Designing a minibinder against a bacterial DUF4325 domain-containing protein

A phenylalanine, set on a helix among charged neighbours, is the most distinctive residue of this site on the target, a bacterial DUF4325 domain-containing protein. Every structure and binding outcome here comes from prediction, not from measurement.

Target: MTLPIDLKEILRQTVADGYGDLVTRRTGQAVRSGIERILSRLDGETVLIDFGSVRCLDLSCADEIVGRLLRERAQERSFVLLNVDDGHREAIEFVLERNNLAALAKTKSGELQILGTLSEPARRAFAALVRLGEATAEELAQETSLPPESAGELLEELCRLRLVLRAAGRYRAPVR

Starting binder, 72 residues: DRLRRYLERDAEHFLERAARALGRDLSTISPEELLAFLERELSDDDFDDFPGGGRERFIRAVRARYRERVRA

In silico complex, binder last:
């Protein structure tokens, strides 16, 4: 069972009154430790991190909460960043680009975006997969007019990055 | 310069955090109080992602933004 990790709740435990200011590395470290504690009790493959109550997000906090988490846990879990606004995205993308990482985000309007470093063919393949909902490599190839081998390689790249899940030869985004 | 823009943005965020944490309008917070808050809340590793004297550059950015905000 995958429940969203609410950064507001974690922040309230570490900063009195819960203003939603993810500012300073110490704050980011405390929040990341809270996330890690929750993760130690969850078996889910997909982790949802909710930015909806975050007012400010500086680079140090983005690095601790998103950068460090992806570097250390991406082989175990697929992370999805929920309710990311433009200010959040600016900080998160800077951190991801510096670390040559990519992460899946969902805006408040429900739009799925891949933030950070990813090749344009892989971005297009992901967009096509989202349109299909769930697909085999062959179905993706038809949708994108790619050779099946090329579509399969792109889907496997996305799986290695934990941006796409695979089961029984079918691929899908970790969230809808 | 992208780095300068990010430092200025983070300095603004820090000022907003300081005002909210202290429960006061920024215009009522003295430079000495702001510096004390900065020294209490930041460590050297807050600047590891910024090359070339990140701490001093950040403090300068915070002071510049503070002066602009209280002047307005």
């Amino acid at each position: 069972m995958t429940l969203p990790i609410d950064l507001k709740e974690i922040l309230r435990q570490t900063v009195a009154d819960g203003y939603g200011d993810l500012v300073t590395r110490r704050t980011g470290q405390a929040v990341r430790s809270g996330i890690e504690r929750i993760l130690s009790r969850l078996d889910g493959e997909t982790v949802l991190i909710d930015f909806g109550s975050v007012r400010c997000l500086d680079l140090s906090c983005a690095d601790e909460i998103v950068g460090r988490l992806l570097r250390e846990r991406a082989q175990e879990r697929s992370f999805v960043l929920l309710n990311v606004d433009d200010g959040h995205r600016e900080a998160i993308e800077f951190v991801l680009e510096r670390n040559n990482l990519a992460a899946l985000a969902k805006t408040k309007s429900g739009e799925l975006q891949i933030l950070g470093t990813l090749s344009e063919p892989a971005r297009r393949a992901f967009a096509a997969l989202v349109r299909l909902g769930e697909a085999t490599a062959e179905e993706l190839a038809q949708e994108t007019s790619l050779p099946p081998e090329s579509a399969g390689e792109l889907l496997e790249e996305l799986c290695r990055l934990r941006l796409v899940l695979r089961a029984a030869g079918r691929y899908r985004a970790p969230v809808r | 310069d992208r780095l300068r823009r990010y430092l200025e943005r983070d300095a603004e965020h820090f000022l907003e955090r300081a005002a909210r944490a202290l429960g006061r309008d920024l215009s009522t917070i003295s430079p000495e109080e702001l510096l004390a808050f900065l020294e209490r809340e930041l460590s050297d590793d807050d600047f590891d992602d910024f090359p070339g004297g990140g701490r001093e550059r950040f403090i300068r950015a915070v002071r510049a933004r503070y002066r602009e905000r209280v002047r307005a």

That phenylalanine is the target's F94. The binder's first helix runs from F94, past target L59, to the loop bearing target V23. The loop after the binder's second helix meets target R25 and L59. Each round mutates the running best and is compared with it.

1. H13->A, in the binder's first helix. Basically, this pushes predicted binding sharply downward. The histidine rests against target C56, but with alanine the model cannot place the binder reliably. Losing that packing may matter in this design, though there are no dependable new contacts to check the idea against.

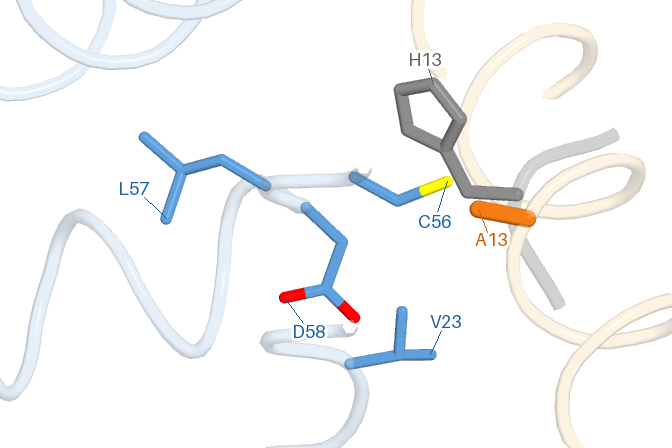
H13->A near target V23, C56, L57 and D58, with the old side chain gray, the new one orange and target residues blue. The close-ups each come from a single predicted structure, whose polar contacts are dashed; the description keeps to bonds found in a majority of the models.

2. Y6->L, in the first helix. Our calculations indicate that this strongly favors complex formation. Leucine touches the same target residues as tyrosine: L59, E90 and F94. Binder R2 also gains contact with F94, and binder R9 with target G87. A compact hydrophobic side chain probably lets the helix settle better here. L6 joins the running best.

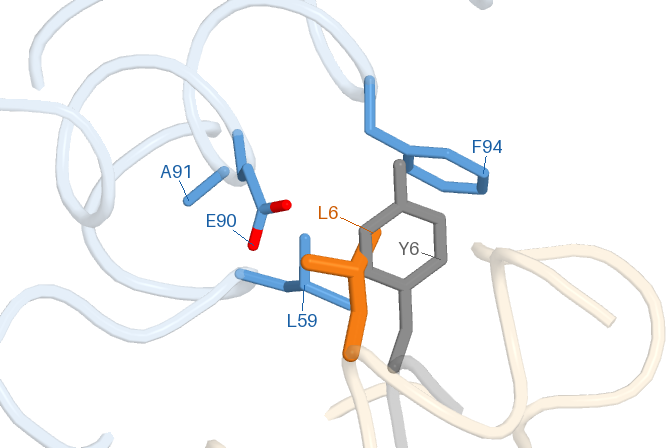
Y6->L beside target L59, E90, A91 and F94.

3. L6->V. This variant is a drop, predicted to bind far worse. Valine keeps target L59 and E90 but no longer reaches F94, and binder R9 loses its bonds to target G87 and E90. Valine is shorter and less suited to helices, so both reach and helix stability may suffer.

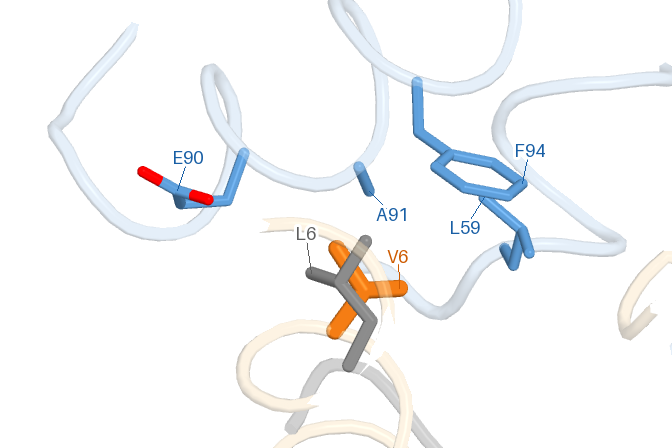
L6->V beside target L59, E90, A91 and F94.

4. D49->L, in the binder's loop, appears to improve modelled binding. Aspartate forms a salt bridge with target R25 but sits close to the like charge of target D63. Leucine instead lies against target L59, D63 and R98. Relieving repulsion and adding nonpolar contact plausibly outweigh the lost bridge. L49 is carried forward.

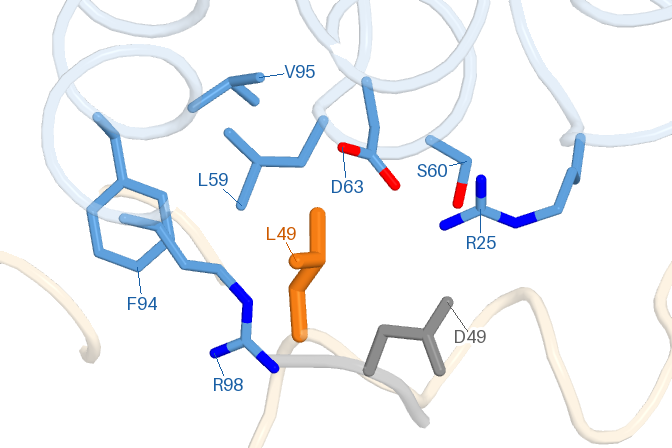
D49->L among target R25, L59, D63 and R98.

5. F14->M, in the first helix. Basically, this sends predicted binding steeply downward. Phenylalanine only grazes target V23, whereas methionine packs against it, and binder L42 loses contact with target T24. These small shifts hardly explain the result; the ring may help support the binder's own fold.

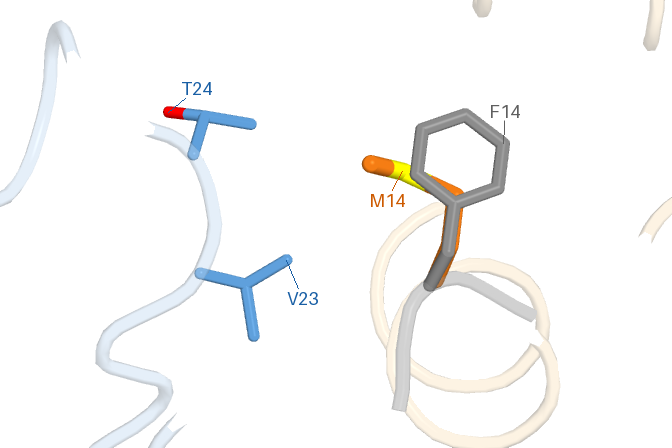
F14->M near target V23 and T24.

6. D10->H, in the first helix. Our calculations indicate that this strongly disfavors complex formation. Histidine removes a like-charge pairing with target D58 and still hydrogen bonds to the backbone of target L59. However, it loses packing on L59, and binder R17 loses its hydrogen bonds to target V23 and T27. The small aspartate seems to fit well enough to offset its charge.

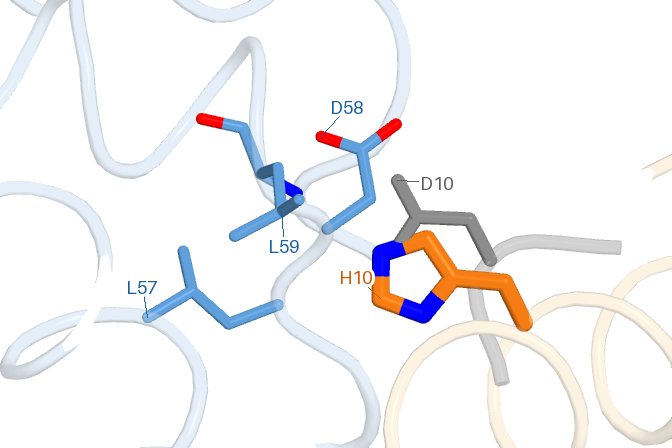
D10->H beside target L57, D58 and L59.

7. D48->S, in the loop. The variant brings no predicted gain and no loss. Aspartate has no lasting contact with the target, and serine merely brushes target R25 and R98. The position probably lies too far out to matter much, so D48 stays.

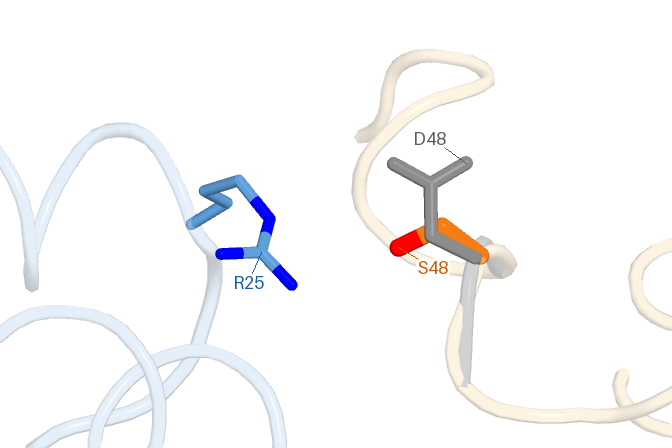
D48->S near target R25.

8. E16->I in the first helix, with R40->W and E41->D in the second. Together they appear to impair modelled binding. Binder position 16 still touches target C56, position 40 still skims target R26, and D41 gains a salt bridge with R26. Meanwhile binder D10 loses packing on target L59, and binder R17 loses its hydrogen bonds. No single mutation can be blamed, and all three are discarded.

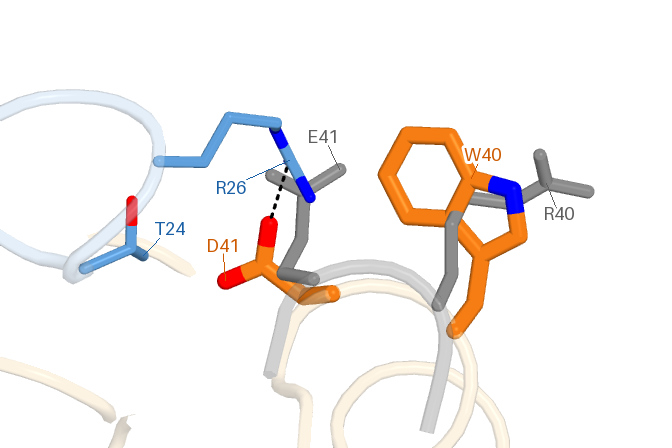
E41->D and R40->W near target T24 and R26.

9. L6->F, F14->L and E41->A. Basically, the trio pushes predicted binding far downward. F6 keeps leucine's target partners and adds A91, while L14 and A41 remain at the fringe. Binder L3 loses target F94, and binder D10 loses packing on target L59. A ring at position 6 may displace the helix, which would fit round 2, but the change at 14 could equally be responsible.

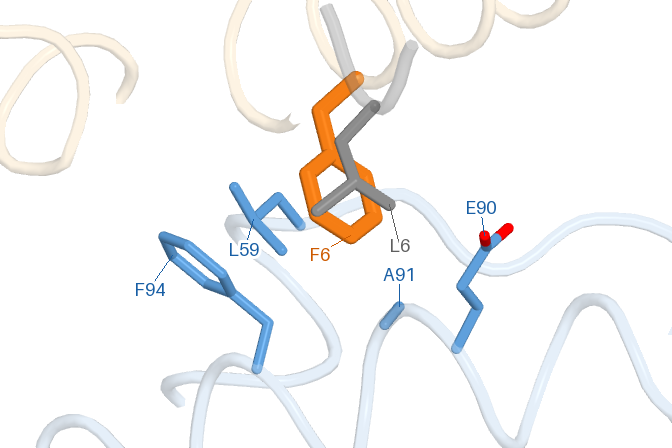
L6->F beside target L59, E90, A91 and F94.

10. F14->Y. Our calculations indicate that this disfavors complex formation. Tyrosine makes fuller contact with target V23 and T24 and hydrogen bonds to target D58. Yet binder D10, R17 and L42 lose packing on target L59, V23 and T24, respectively. Accommodating the hydroxyl may unsettle those neighbours. As with methionine, more contact at position 14 does not give a better design.

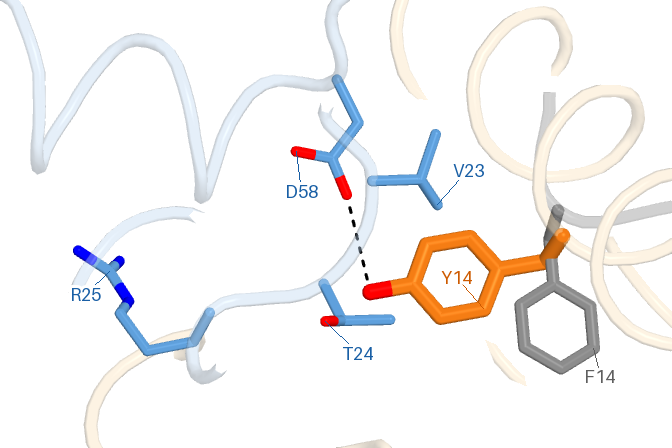
F14->Y among target V23, T24, R25 and D58.

11. R2->K, R9->P and E41->S. This variant is a drop, with much weaker binding expected. Binder R2 packs on target F94 and pairs with E97, while R9 engages target G87 and E90; neither replacement holds a stable contact. S41 stays marginal near target T24. Proline, which disrupts helical hydrogen bonding, is a natural suspect, but it is not tested alone.

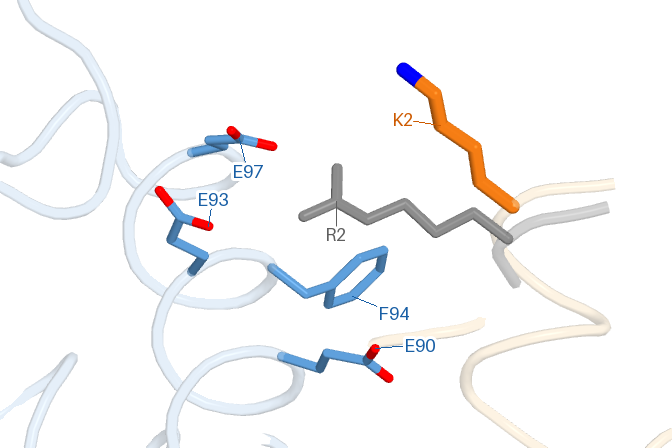
R2->K near target E90, E93, F94 and E97.

12. R17->Y, in the first helix, appears to strengthen modelled binding. Arginine touches target V23 and hydrogen bonds to its backbone and to target T27. Tyrosine gives up those bonds and lies across V23 and T24. A broad ring likely covers this partly nonpolar surface better than a flexible, charged chain. Y17 enters the running best.

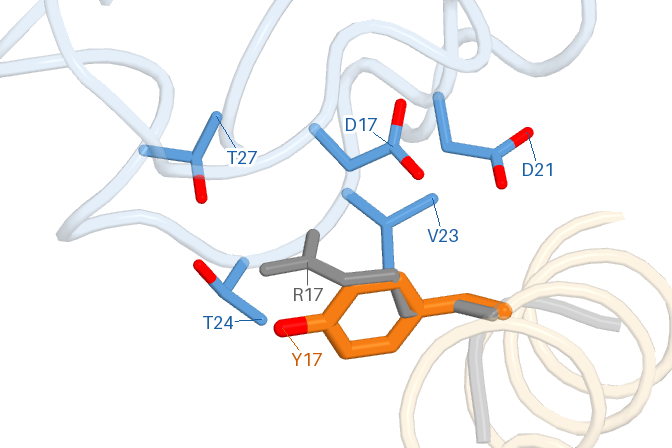
R17->Y near target D21, V23, T24 and T27.

13. V70->I, in the third helix. Basically, this moves predicted binding nowhere. Neither side chain has a lasting target contact, as suits a conservative swap away from the interface. Binder E41 loses a salt bridge with target R26 at no evident cost. V70 stays.

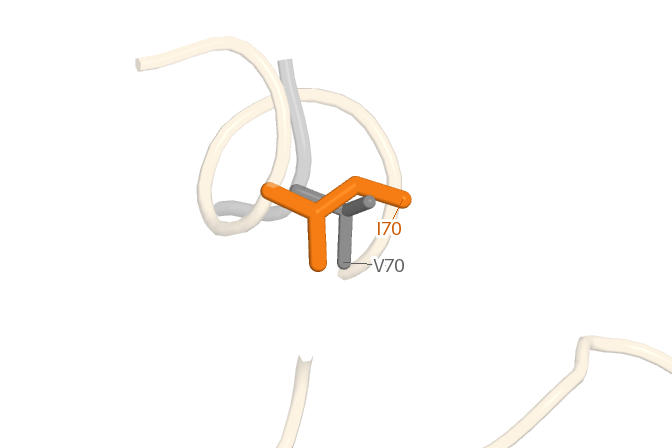
V70->I, with no target residue close enough to draw.

14. F50->W, in the loop. Our calculations indicate that this is neutral toward complex formation. Both rings rest on target L59, and the larger one finds no new partner. Binder R9 loses its hydrogen bond to target G87. Phenylalanine apparently covers what is available, and it is retained.

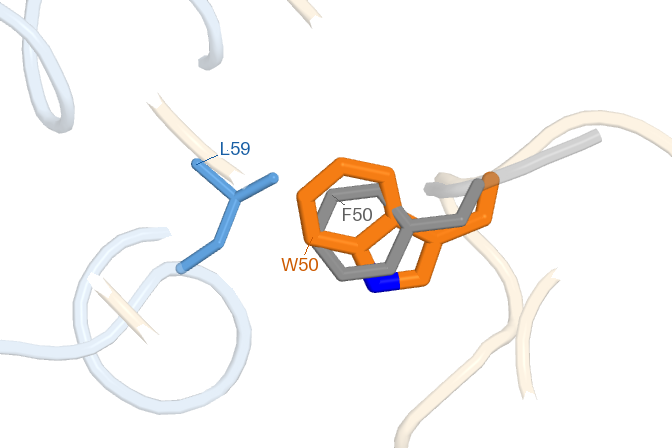
F50->W beside target L59.

15. L49->F. The variant is predicted to give neither gain nor loss. Phenylalanine keeps target L59, D63 and R98 and also reaches F94 and V95. Since either hydrophobe removes the aspartate's charge and covers L59, leucine may already capture the benefit. L49 stays.

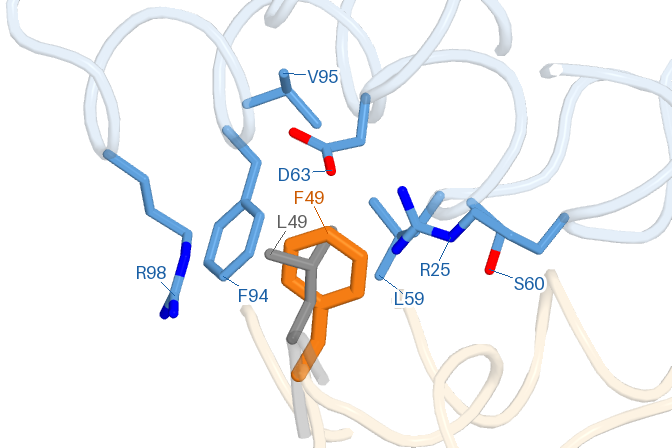
L49->F among target L59, D63, F94, V95 and R98.

16. R9->Q, H13->A and D48->S together appear to leave modelled binding about the same. Q9 preserves arginine's contacts with target G87, and S48 stays peripheral. A13 keeps target C56 but gives up histidine's packing and hydrogen bond at target L57. Unlike in round 1, a design with A13 holds up, perhaps because L6, L49 and Y17 now secure the interface. The running best is unchanged.

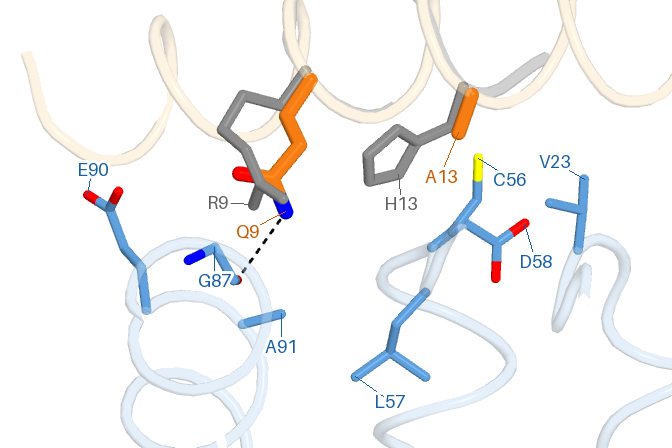
R9->Q and H13->A near target C56, L57, G87 and E90.

17. H13->A, E41->K and L42->M. Basically, this set pushes predicted binding upward. A13 again keeps target C56 and loses L57. K41 gives up glutamate's salt bridge with target R26 and just brushes T24, while M42, in the loop, packs on T24 as leucine does. Binder R20 gains contact with target R55. The contacts do not clearly explain the gain, and no mutation can take sole credit. All three are carried forward.

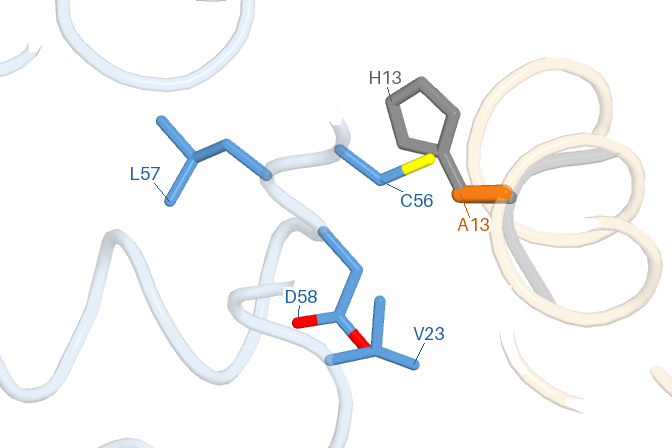
H13->A near target V23, C56, L57 and D58.

18. R9->Q. Our calculations indicate little effect on complex formation. Arginine forms a salt bridge with target E90, whereas glutamine only lightly touches G87 and E90. The bridge probably contributes little, as is common for ion pairs exposed to water. R9 stays.

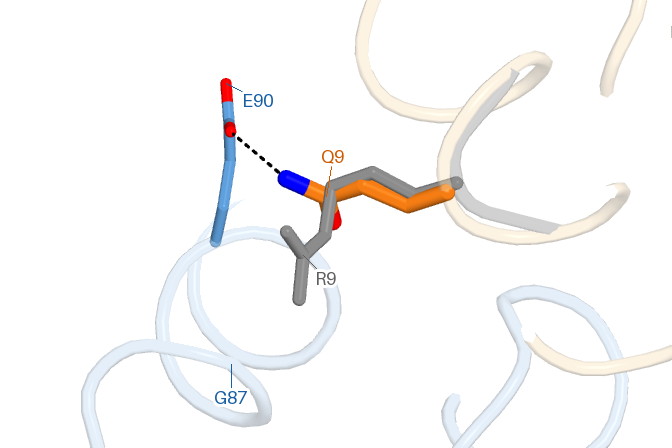
R9->Q near target G87 and E90.

The best design overall comes from round 17 and carries Y6->L, H13->A, Y17 in place of arginine, E41->K, L42->M and D49->L. It is predicted to bind far better than the start, with a confidently modelled interface.

Final binder: DRLRRLLERDAEAFLEYAARALGRDLSTISPEELLAFLERKMSDDDFDLFPGGGRERFIRAVRARYRERVRA

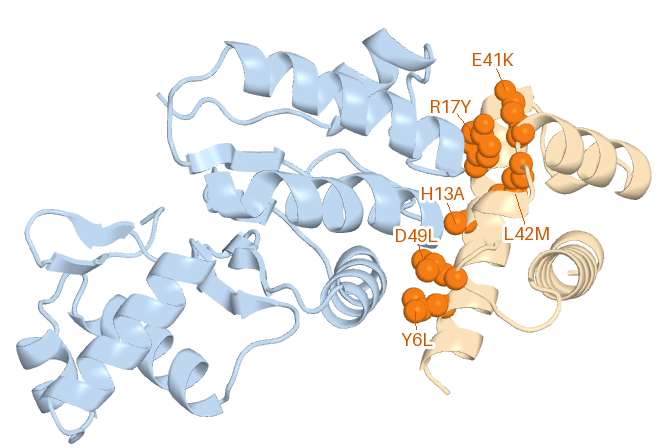
The final complex, with the target pale blue, the binder pale orange and side chains that differ from the start as orange spheres.

What does this target want? The predictions favor well-fitted hydrophobic contact around target L59 and F94. At binder position 6 that means leucine, ahead of both tyrosine and valine. Position 49 prefers leucine or phenylalanine to an acid beside target D63, and position 50 accepts either phenylalanine or tryptophan against L59. At position 17, tyrosine over target V23 and T24 is favored above arginine.

The predictions also favor keeping binder D10 at the backbone of target L59, and keeping F14 despite its slight contact. Binder R2, against target F94 and E97, is prudent to retain, though never changed alone. Position 9 tolerates glutamine, positions 48 and 70 tolerate the swaps tried, and alanine at 13 is acceptable only in the later designs. Avoid histidine at 10, methionine or tyrosine at 14, and probably proline within the first helix. Above all, an extra salt bridge or hydrogen bond does not by itself signal stronger predicted binding here.